Target, an Actinomycetes 1-acyl-sn-glycerol-3-phosphate acyltransferase: MPKLEKRRGPGHGEPMGPGWRFVWLVLYYPVSALFRLRYRHIDRLPKQGPVIVVVNHVSHVDPFLVSKFVLDAGRVPRFLAKESIFAVPAVGWGMRIMGHIPVRRGTTDARQSLAAATRALNEGKVIVLHPEGTVTRDPDGWPMAGKAGAARLAMLAPDVPVVPVAQWGVQEQVDLYHKKIKLFPRPKHVLSVGEPIDLGDFRGEEPTPRVLREITDVIMRRLRVDVAELRDRPAPDGELFHWTRAGESRGDVA

Starting binder, a 123-residue nanobody: EVQLVESGGGLVQAGGSLRLFCAASGFTFSDYNFSWLRQAPGKRREWVAYIFSKGYLFYADSVKDRFTISRDNAKNTVSLQMNSLKPEDTAIYFCARSKIGVDLSLGYGKIYWGQGTQVTVSS

Folding the sequences together gives this model.
């Protein structure tokens, strides 16, 4: 009997566990059938070793598209994903097989998630984050102000490349904020890999809230520039859009 | 005291080769990851190459297949062999060390830098 794991390594950089045939059937091939993905500069994603991928968030389905993209680059994506998704049958099992990292609410849970992420990086793996924390709330779909998680991880892993991936398209047909799900014609989506983000100005700094915000803004402004290229229109020049819960403004609540 | 000292820079004609060295002292060399970065005039510092403590190698697209990073744990040195040099490779090259941490309070992630070495590629 053949072994459960792939005997031929993938033509890609990472060995895969025994359940990966199921992941191909349930994620890779369905995504390929339902969506038209186009990639720019996919070879910029390092073939091996640790990488922090930061990606803008345009649709609730885009993590599946990003997952296919990373797999096509020869890497295995490891998202920091909401814990409730791991409770969904079949989906949760697939998330665990792929090695995605569950995230719970609260400071203690964030520290545990960062510890898991640094362990994966020490093992030479790819960590994928949506620094925005949720699908963008910017009215025109631009990358918005992000949360500190990507910045904290970058400071914990200062020589690991932080690689921006800009994406655009699927939200024109699949947008759960406006209850739009149009699967015909097959939604088109573009992903573009940028050069690693240079965070050299912050090396050796203390991880104060100010430094973390500055790093986060550098990341998000870079994603905004790269998304502008995908959209073939100028990016906004001003502050990143900031989203808070209804009835509150950032920094105004005592 | 942690020290990283770069050497081997200089003036070379396009198409030529240089080998940069980074001598490390003051810490257990084999436990750390190392990078080469460069800063061209008027530009931000950019990543060039990285060697992970476990042996993984990364290269920027602009230098792939022309540059080779290596480490010698017996001599506590990191080197960057640069072949087929182009004028756009002109920059100050920096060696940096780091370690991936699991706790910010332990200082993991702190980066030590060398002073840099100038590489100039003339046409």
């Amino acid at each position: 009997m053949p072994k459960l794991e792939k005997r031929r390594g993938p033509g890609h950089g990472e060995p895969m566990g025994p359940g990966w045939r199921f992941v191909w059937l349930v994620l890779y091939y369905p995504v390929s059938a339902l969506f038209r993905l186009r990639y720019r500069h996919i070879d910029r994603l390092p073939k091996q070793g640790p990488v922090i991928v930061v990606v803008n968030h345009v649709s609730h389905v885009d993590p599946f598209l990003v997952s296919k993209f990373v797999l096509d680059a020869g890497r295995v994506p490891r998202f920091l994903a909401k814990e409730s998704i791991f409770a969904v049958p079949a989906v949760g099992w697939g998330m665990r097989i792929m090695g995605h990292i569950p995230v719970r609410r609260g400071t203690t849970d964030a520290r545990q998630s960062l510890a898991a992420a640094t362990r994966a990086l020490n093992e030479g793996k790819v960590i994928v984050l949506h620094p925005e924390g949720t699908v963008t709330r910017d009215p025109d779909g631009w990358p918005m102000a992000g949360k500190a998680g990507a910045a904290r991880l970058a400071m914990l892993a200062p020589d690991v490349p932080v690689v921006p991936v800009a994406q655009w398209g699927v939200q024109e047909q699949v947008d759960l904020y406006h209850k739009k799900i149009k699967l015909f014609p097959r939604p088109k989506h573009v992903l573009s890999v940028g050069e690693p983000i240079d965070l050299g100005d912050f090396r050796g700094e203390e991880p104060t809230p100010r430094v973390l915000r500055e790093i986060t803004d550098v990341i998000m402004r870079r994603l905004r520039v790269d998304v502008a290229e995908l959209r073939d229109r100028p990016a906004p020049d001003g502050e990143l859009f900031h989203w808070t819960r209804a009835g509150e403004s950032r920094g105004d609540v005592a | 005291e942690v020290q990283l000292v770069e050497s081997g820079g200089g003036l070379v004609q396009a198409g030529g080769s240089l080998r940069l060295f980074c001598a490390a002292s003051g810490f257990t060399f084999s436990d750390y990851n190392f990078s080469w970065l460069r800063q061209a005039p008027g530009k931000r510092r950019e990543w060039v190459a990285y060697i992970f403590s476990k042996g993984y190698l990364f290269y920027a697209d602009s230098v792939k297949d022309r540059f080779t990073i290596s480490r010698d744990n017996a001599k506590n040195t990191v080197s960057l062999q640069m072949n087929s040099l182009k004028p756009e490779d002109t920059a100050i090259y920096f060696c940096a060390r780091s370690k991936i941490g699991v706790d910010l309070s332990l200082g993991y992630g702190k980066i030590y830098w060398g002073q840099g070495t100038q590489v100039t590629v003339s046409s």

Residues are numbered sequentially along each chain. The site is mostly loops and centers on the target's acidic D159, which meets binder S35, Y50 and S98. Beside it, binder I100 lies between the helix bearing target L121 and the loop bearing target V160. Aromatic residues of the binder's CDR2 cover the target loop from P46 to P50.

All structures and outcomes here are computed, and none has been confirmed by experiment. Each trial alters the working design, the best sequence up to that point.

## Trial 1

Is the S98K variant predicted to bind the target worse than the starting design? Yes, worse. In CDR3, S98 hydrogen-bonds to target D159, and with lysine the binder has no reliable placement. Although lysine complements the aspartate's charge, it is probably too long for the space.

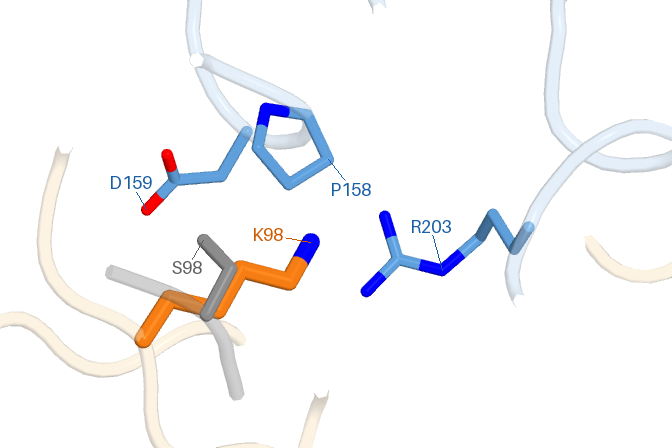
S98K is shown near target P158, D159 and R203, with the old side chain gray, the new one orange and target residues blue. Dashes in these pictures mark polar contacts in a single prediction; the text follows the consensus of the predictions, so the two can differ.

## Trial 2

True or false: N33H is expected to favor binding relative to the working design? False; it is expected to disfavor it. N33, in CDR1, makes no consistent target contact, and the histidine variant cannot be placed with confidence, so the contacts leave this loss unexplained.

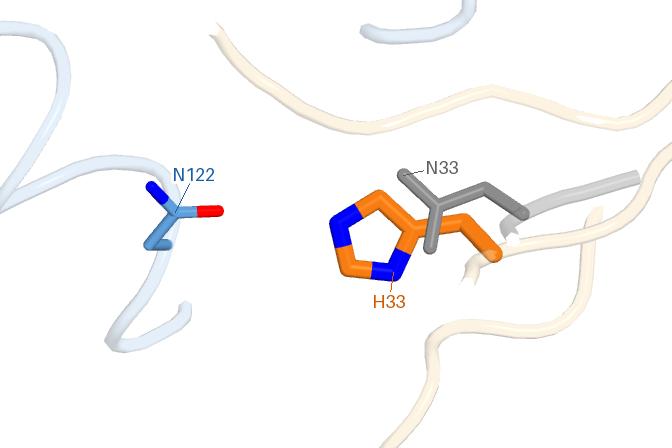
N33H is shown with target N122.

## Trial 3

Does S98A/I100V give better predicted affinity than the working design? No, poorer. In CDR3, S98 bonds to target D159, while I100 rests against target T118, L121, N122, A157 and V160. The variant's pose is uncertain. Alanine removes a hydroxyl and valine trims the nonpolar surface, and either could be responsible.

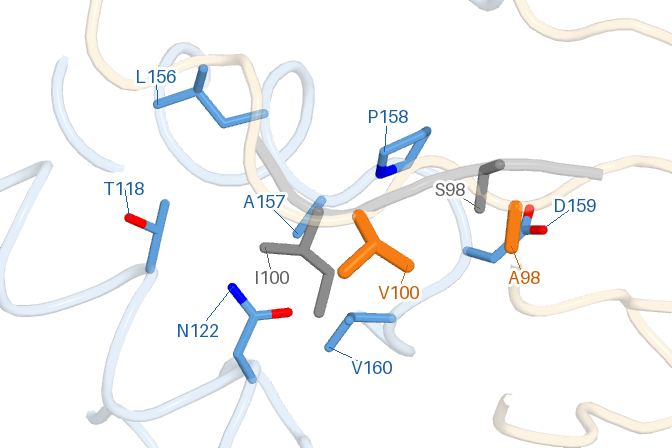
S98A/I100V is laid onto the working design's pose, near target T118, N122, D159 and V160.

## Trial 4

Would I100T tighten or loosen the modelled grip on the target? Loosen it. Isoleucine's seat between the target's helix and loop gives way to an unsettled pose. Threonine keeps the branching but is smaller and more polar, which likely suits target L121 and V160 less well.

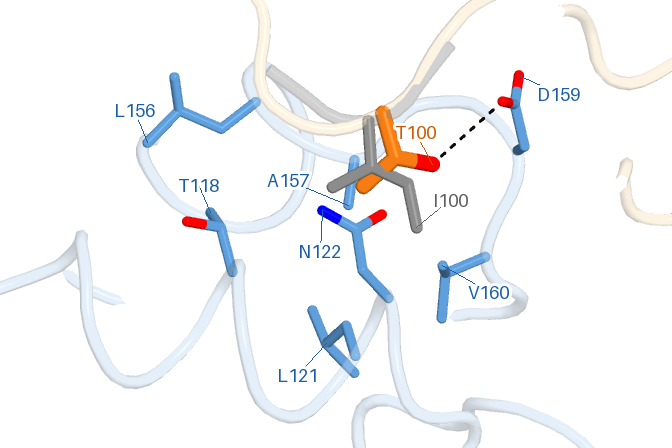
I100T appears among target T118, L121, N122, A157 and V160.

## Trial 5

Is the I100S variant expected to bind worse? Yes, worse, and no dependable binding arrangement emerges. Serine lacks most of the hydrocarbon that I100 sets against target L121, A157 and V160, which suggests that this hollow needs filling.

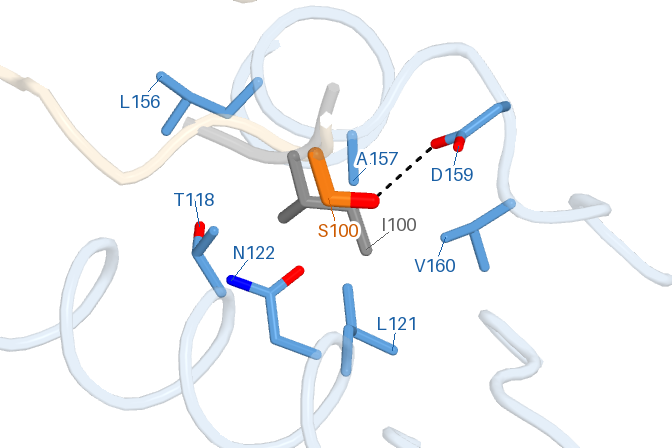
I100S appears among target L121, N122, A157 and V160.

## Trial 6

True or false: F52N favors binding in the prediction? False; it disfavors it. The CDR2 ring of F52 lies against target P50 and N122, whereas the variant has no clear position on the target. Aromatic rings pair well with proline, and a small polar amide is probably a poor replacement.

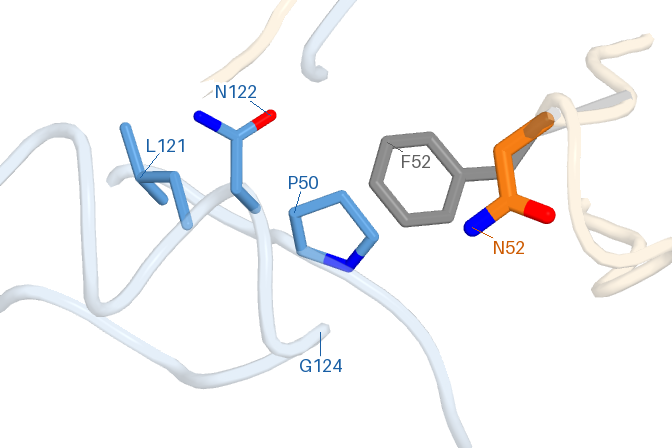
F52N is overlaid on the working design's pose, beside target P50, L121, N122 and G124.

## Trial 7

Does S98E improve the computed affinity? No, it comes out poorer, with no trustworthy pose. Glutamate replaces the hydroxyl that bonds to target D159 with a longer, negatively charged group. Repulsion is plausible, but since lysine also fares worse, size or the missing hydroxyl may matter as much as charge.

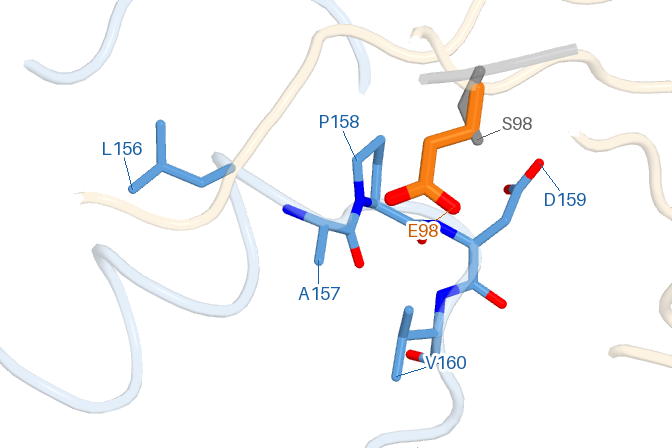
S98E is laid onto the working design's pose along target L156 to V160.

## Trial 8

Would S35D tighten or loosen the predicted grip? Loosen it. S35, in CDR1, also hydrogen-bonds to target D159, and the variant's placement is doubtful. The likely difficulty is that a hydrogen-bond donor becomes a carboxylate facing another carboxylate.

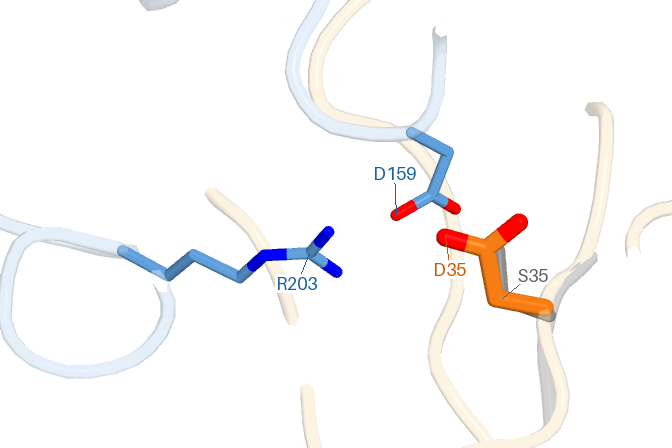
S35D is overlaid on the working design's pose, with target D159 and R203.

## Trial 9

Is the I100L variant predicted to bind worse? Yes, worse. The contacts of I100 with the target's helix and loop again give way to an uncertain pose. Leucine matches isoleucine in size and nonpolar character but branches farther from the backbone, so shape appears to matter here too.

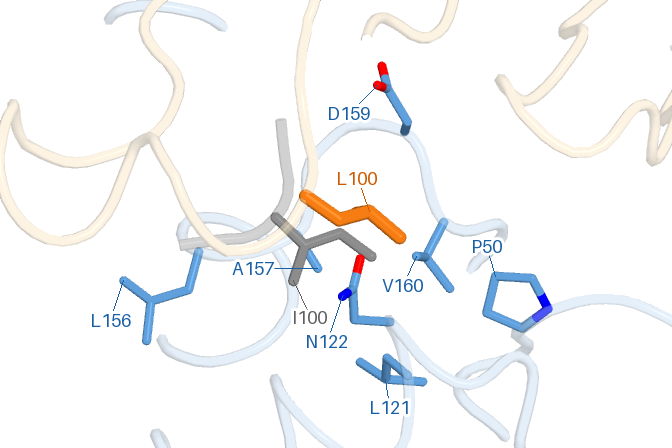
I100L is shown with target P50, L121, N122, A157 and V160.

## Trial 10

True or false: Y56W is expected to favor binding? True, and the variant becomes the working design. In CDR2, Y56 touches target Q48, G49 and G124. Tryptophan keeps these and reaches target P50 and E123 as well, so its broader ring probably bridges the two stretches more fully.

Elsewhere, binder N33 gains a hydrogen bond to target D159, binder F52 trades contact with target N122 for D159, and binder F58 leaves target Q48.

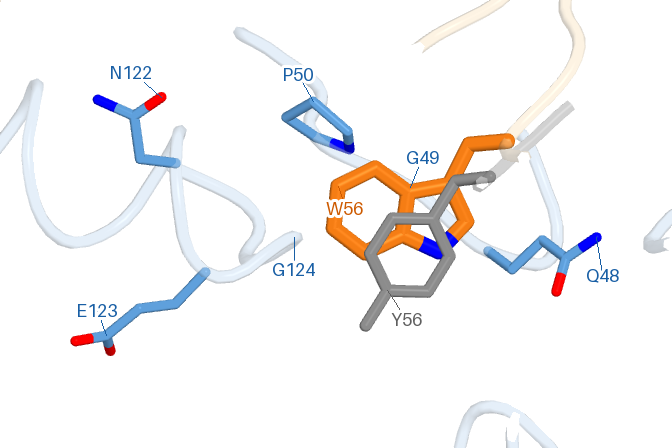
Y56W is shown with target Q48, G49, P50, N122, E123 and G124.

## Trial 11

Does F52A/S98Y give better predicted affinity than the working design, which now carries W56? No, far poorer. Binder F52 touches target P50, D159 and V160, and binder S98 bonds to that same aspartate. The variant cannot be placed reliably. Alanine may leave a gap and tyrosine may crowd the aspartate, but their effects cannot be separated.

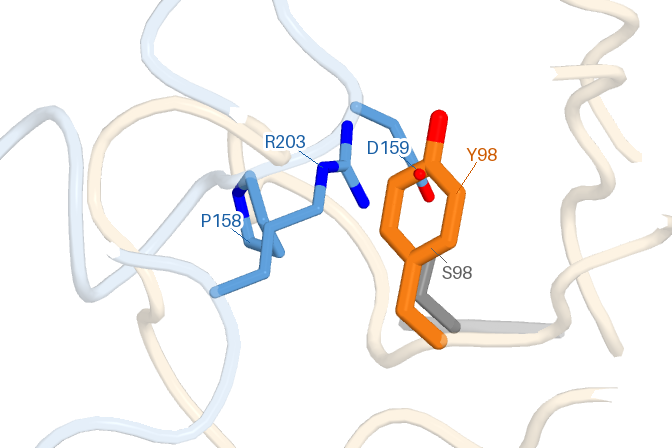
The S98Y substitution is laid onto the working design's pose, near target P158, D159 and R203.

## Trial 12

Would F52I/L57F tighten or loosen the modelled grip? Loosen it greatly, leaving the pose unresolved. Of these CDR2 residues, F52 covers target P50, D159 and V160, while L57 has no regular partner. Losing the flat ring at position 52 is a plausible cause, although L57F may contribute.

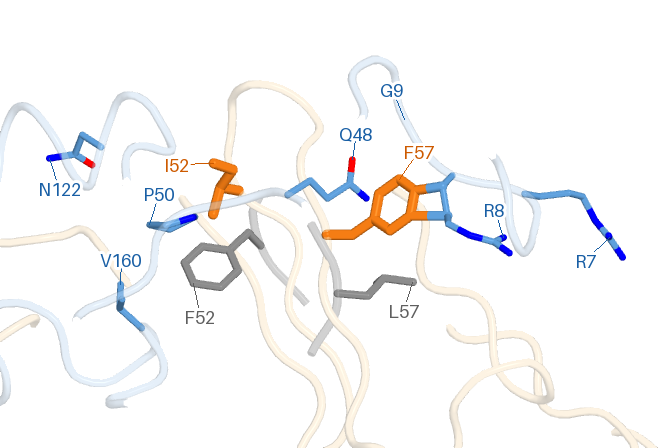
F52I/L57F appears with target R7, R8, G9, Q48, P50, N122 and V160.

## Trial 13

Is the F52N/I100T variant expected to bind worse? Yes, far worse, with no convincing placement. Binder F52 and I100 both touch target V160, and the substitutions make both smaller and more polar. Each was unfavorable alone in the starting design, so both probably contribute.

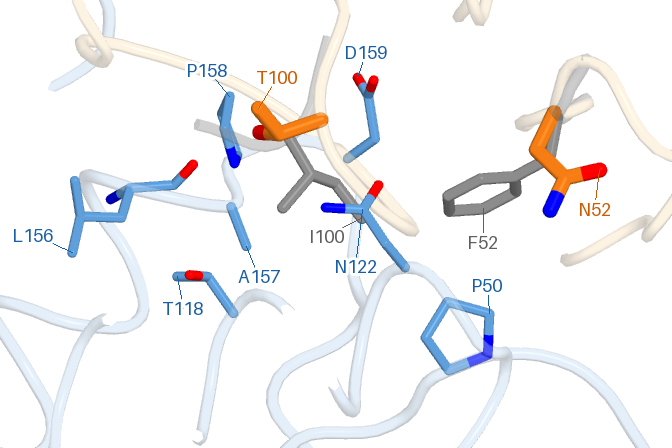
F52N/I100T is overlaid on the working design's pose, near target P50, T118, N122, A157 and D159.

## Trial 14

True or false: Y50E/F58V is predicted to favor binding? False; it strongly disfavors it. In CDR2, Y50 touches target D159 and hydrogen-bonds to target R203, while F58 lies against target P46, G49, P50 and P161. The variant's pose is uncertain. Glutamate may repel the aspartate and valine may cover the prolines poorly, but neither is tested alone.

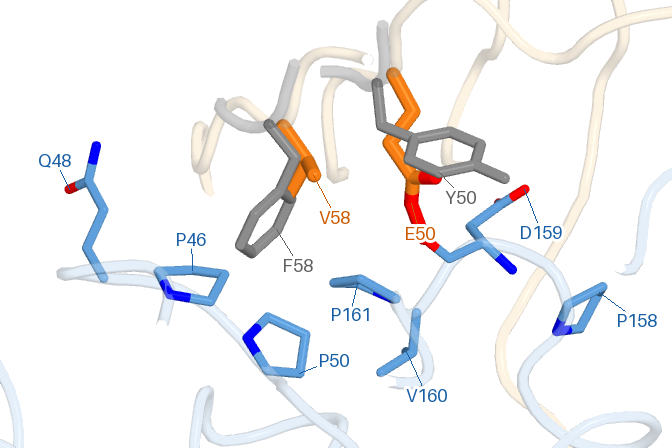
Y50E/F58V is shown with target P46, P50, D159 and P161.

## Trial 15

Does G109A give better computed affinity than the working design? Yes, better, and it is carried forward. This CDR3 position keeps its backbone hydrogen bond with the backbone of target M155 and now also touches target P158. Binder Y108 gains contact with target E206. The added methyl group likely fills a small space beside the proline.

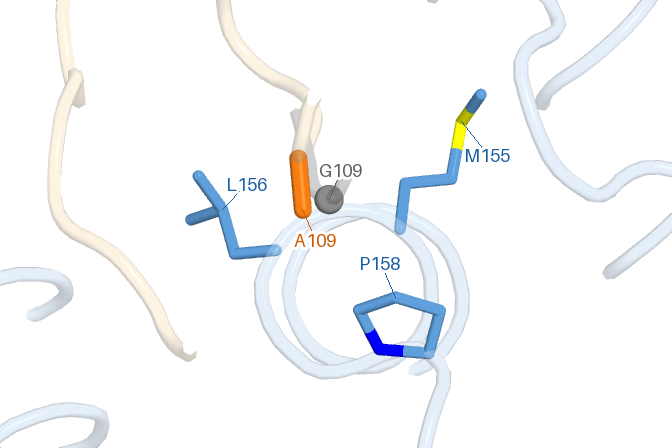
G109A appears beside target M155, L156 and P158.

## Trial 16

Would Y50N/L104E tighten or loosen the predicted grip? Tighten it greatly, and both substitutions join the working design. Beforehand, binder Y50 hydrogen-bonds to target R203 and the backbone of target P158. N50 bonds instead to the backbone of target D159, while still resting against that residue. In CDR3, L104 touches target L114, A115 and L156, whereas E104 has no lasting contact.

Binder W47 also loses contact with target D198, and binder Y108 and A109 lose theirs with target M155. The compact asparagine may fit the loop better, but the contacts do not readily explain so large a gain, and neither substitution can be credited alone.

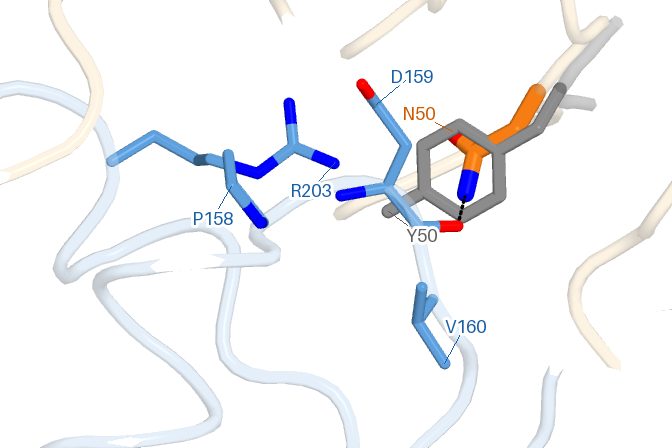
The Y50N substitution is shown with target P158, D159, V160 and R203.

## Trial 17

Is the I100Y variant predicted to bind worse than the working design? Yes, worse. Tyrosine keeps isoleucine's contacts with target T118, N122, A157 and V160 but loses target L121. Neighboring binder G101 also loses its backbone hydrogen bond with target L156. The ring seems to fit the hollow poorly and may displace the adjoining backbone.

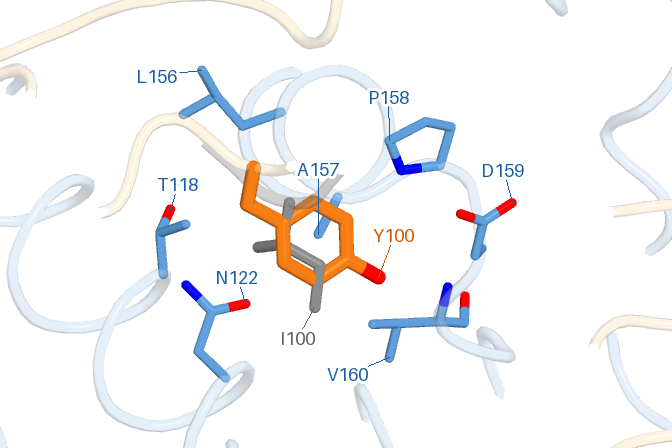
I100Y appears among target T118, N122, L156, A157 and V160.

## What does this target want from a binder?

The best design overall carries Y50N/Y56W/L104E/G109A. It is predicted to bind far better than the starting design, and its interface is modelled with confidence.

Its sequence: EVQLVESGGGLVQAGGSLRLFCAASGFTFSDYNFSWLRQAPGKRREWVANIFSKGWLFYADSVKDRFTISRDNAKNTVSLQMNSLKPEDTAIYFCARSKIGVDESLGYAKIYWGQGTQVTVSS

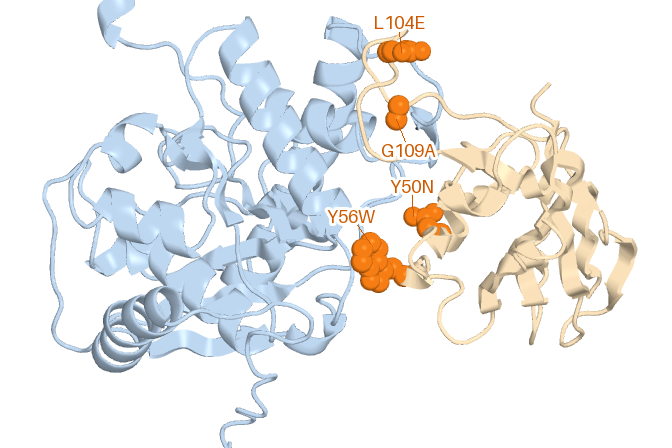
The final complex shows the target in pale blue and the binder in pale orange, with the side chains of Y50N/Y56W/L104E/G109A as orange spheres.

Around target D159, the predictions favor compact, neutral hydrogen-bonding side chains: serine at binder positions 35 and 98, and asparagine at 50, though the last is supported only together with E104. In the final complex, binder S98 and N50 hold the aspartate's residue, while binder S35 bonds to target R203.

On the neighboring surfaces, they favor closely matched nonpolar shapes. These are isoleucine at binder position 100, between target L121 and V160, and alanine at 109, against target P158. They also favor aromatic rings at binder positions 52, 56 and 58, around target P50, with tryptophan preferred to tyrosine at 56. The binder's framework adds a salt bridge from R44 to target D201, which no trial tests.

The predictions argue against acidic residues at binder positions 35 and 98, long or bulky ones at 98, histidine at 33, and giving up the rings at 52 and 58. At position 100, they favor keeping isoleucine over every replacement tried, even leucine.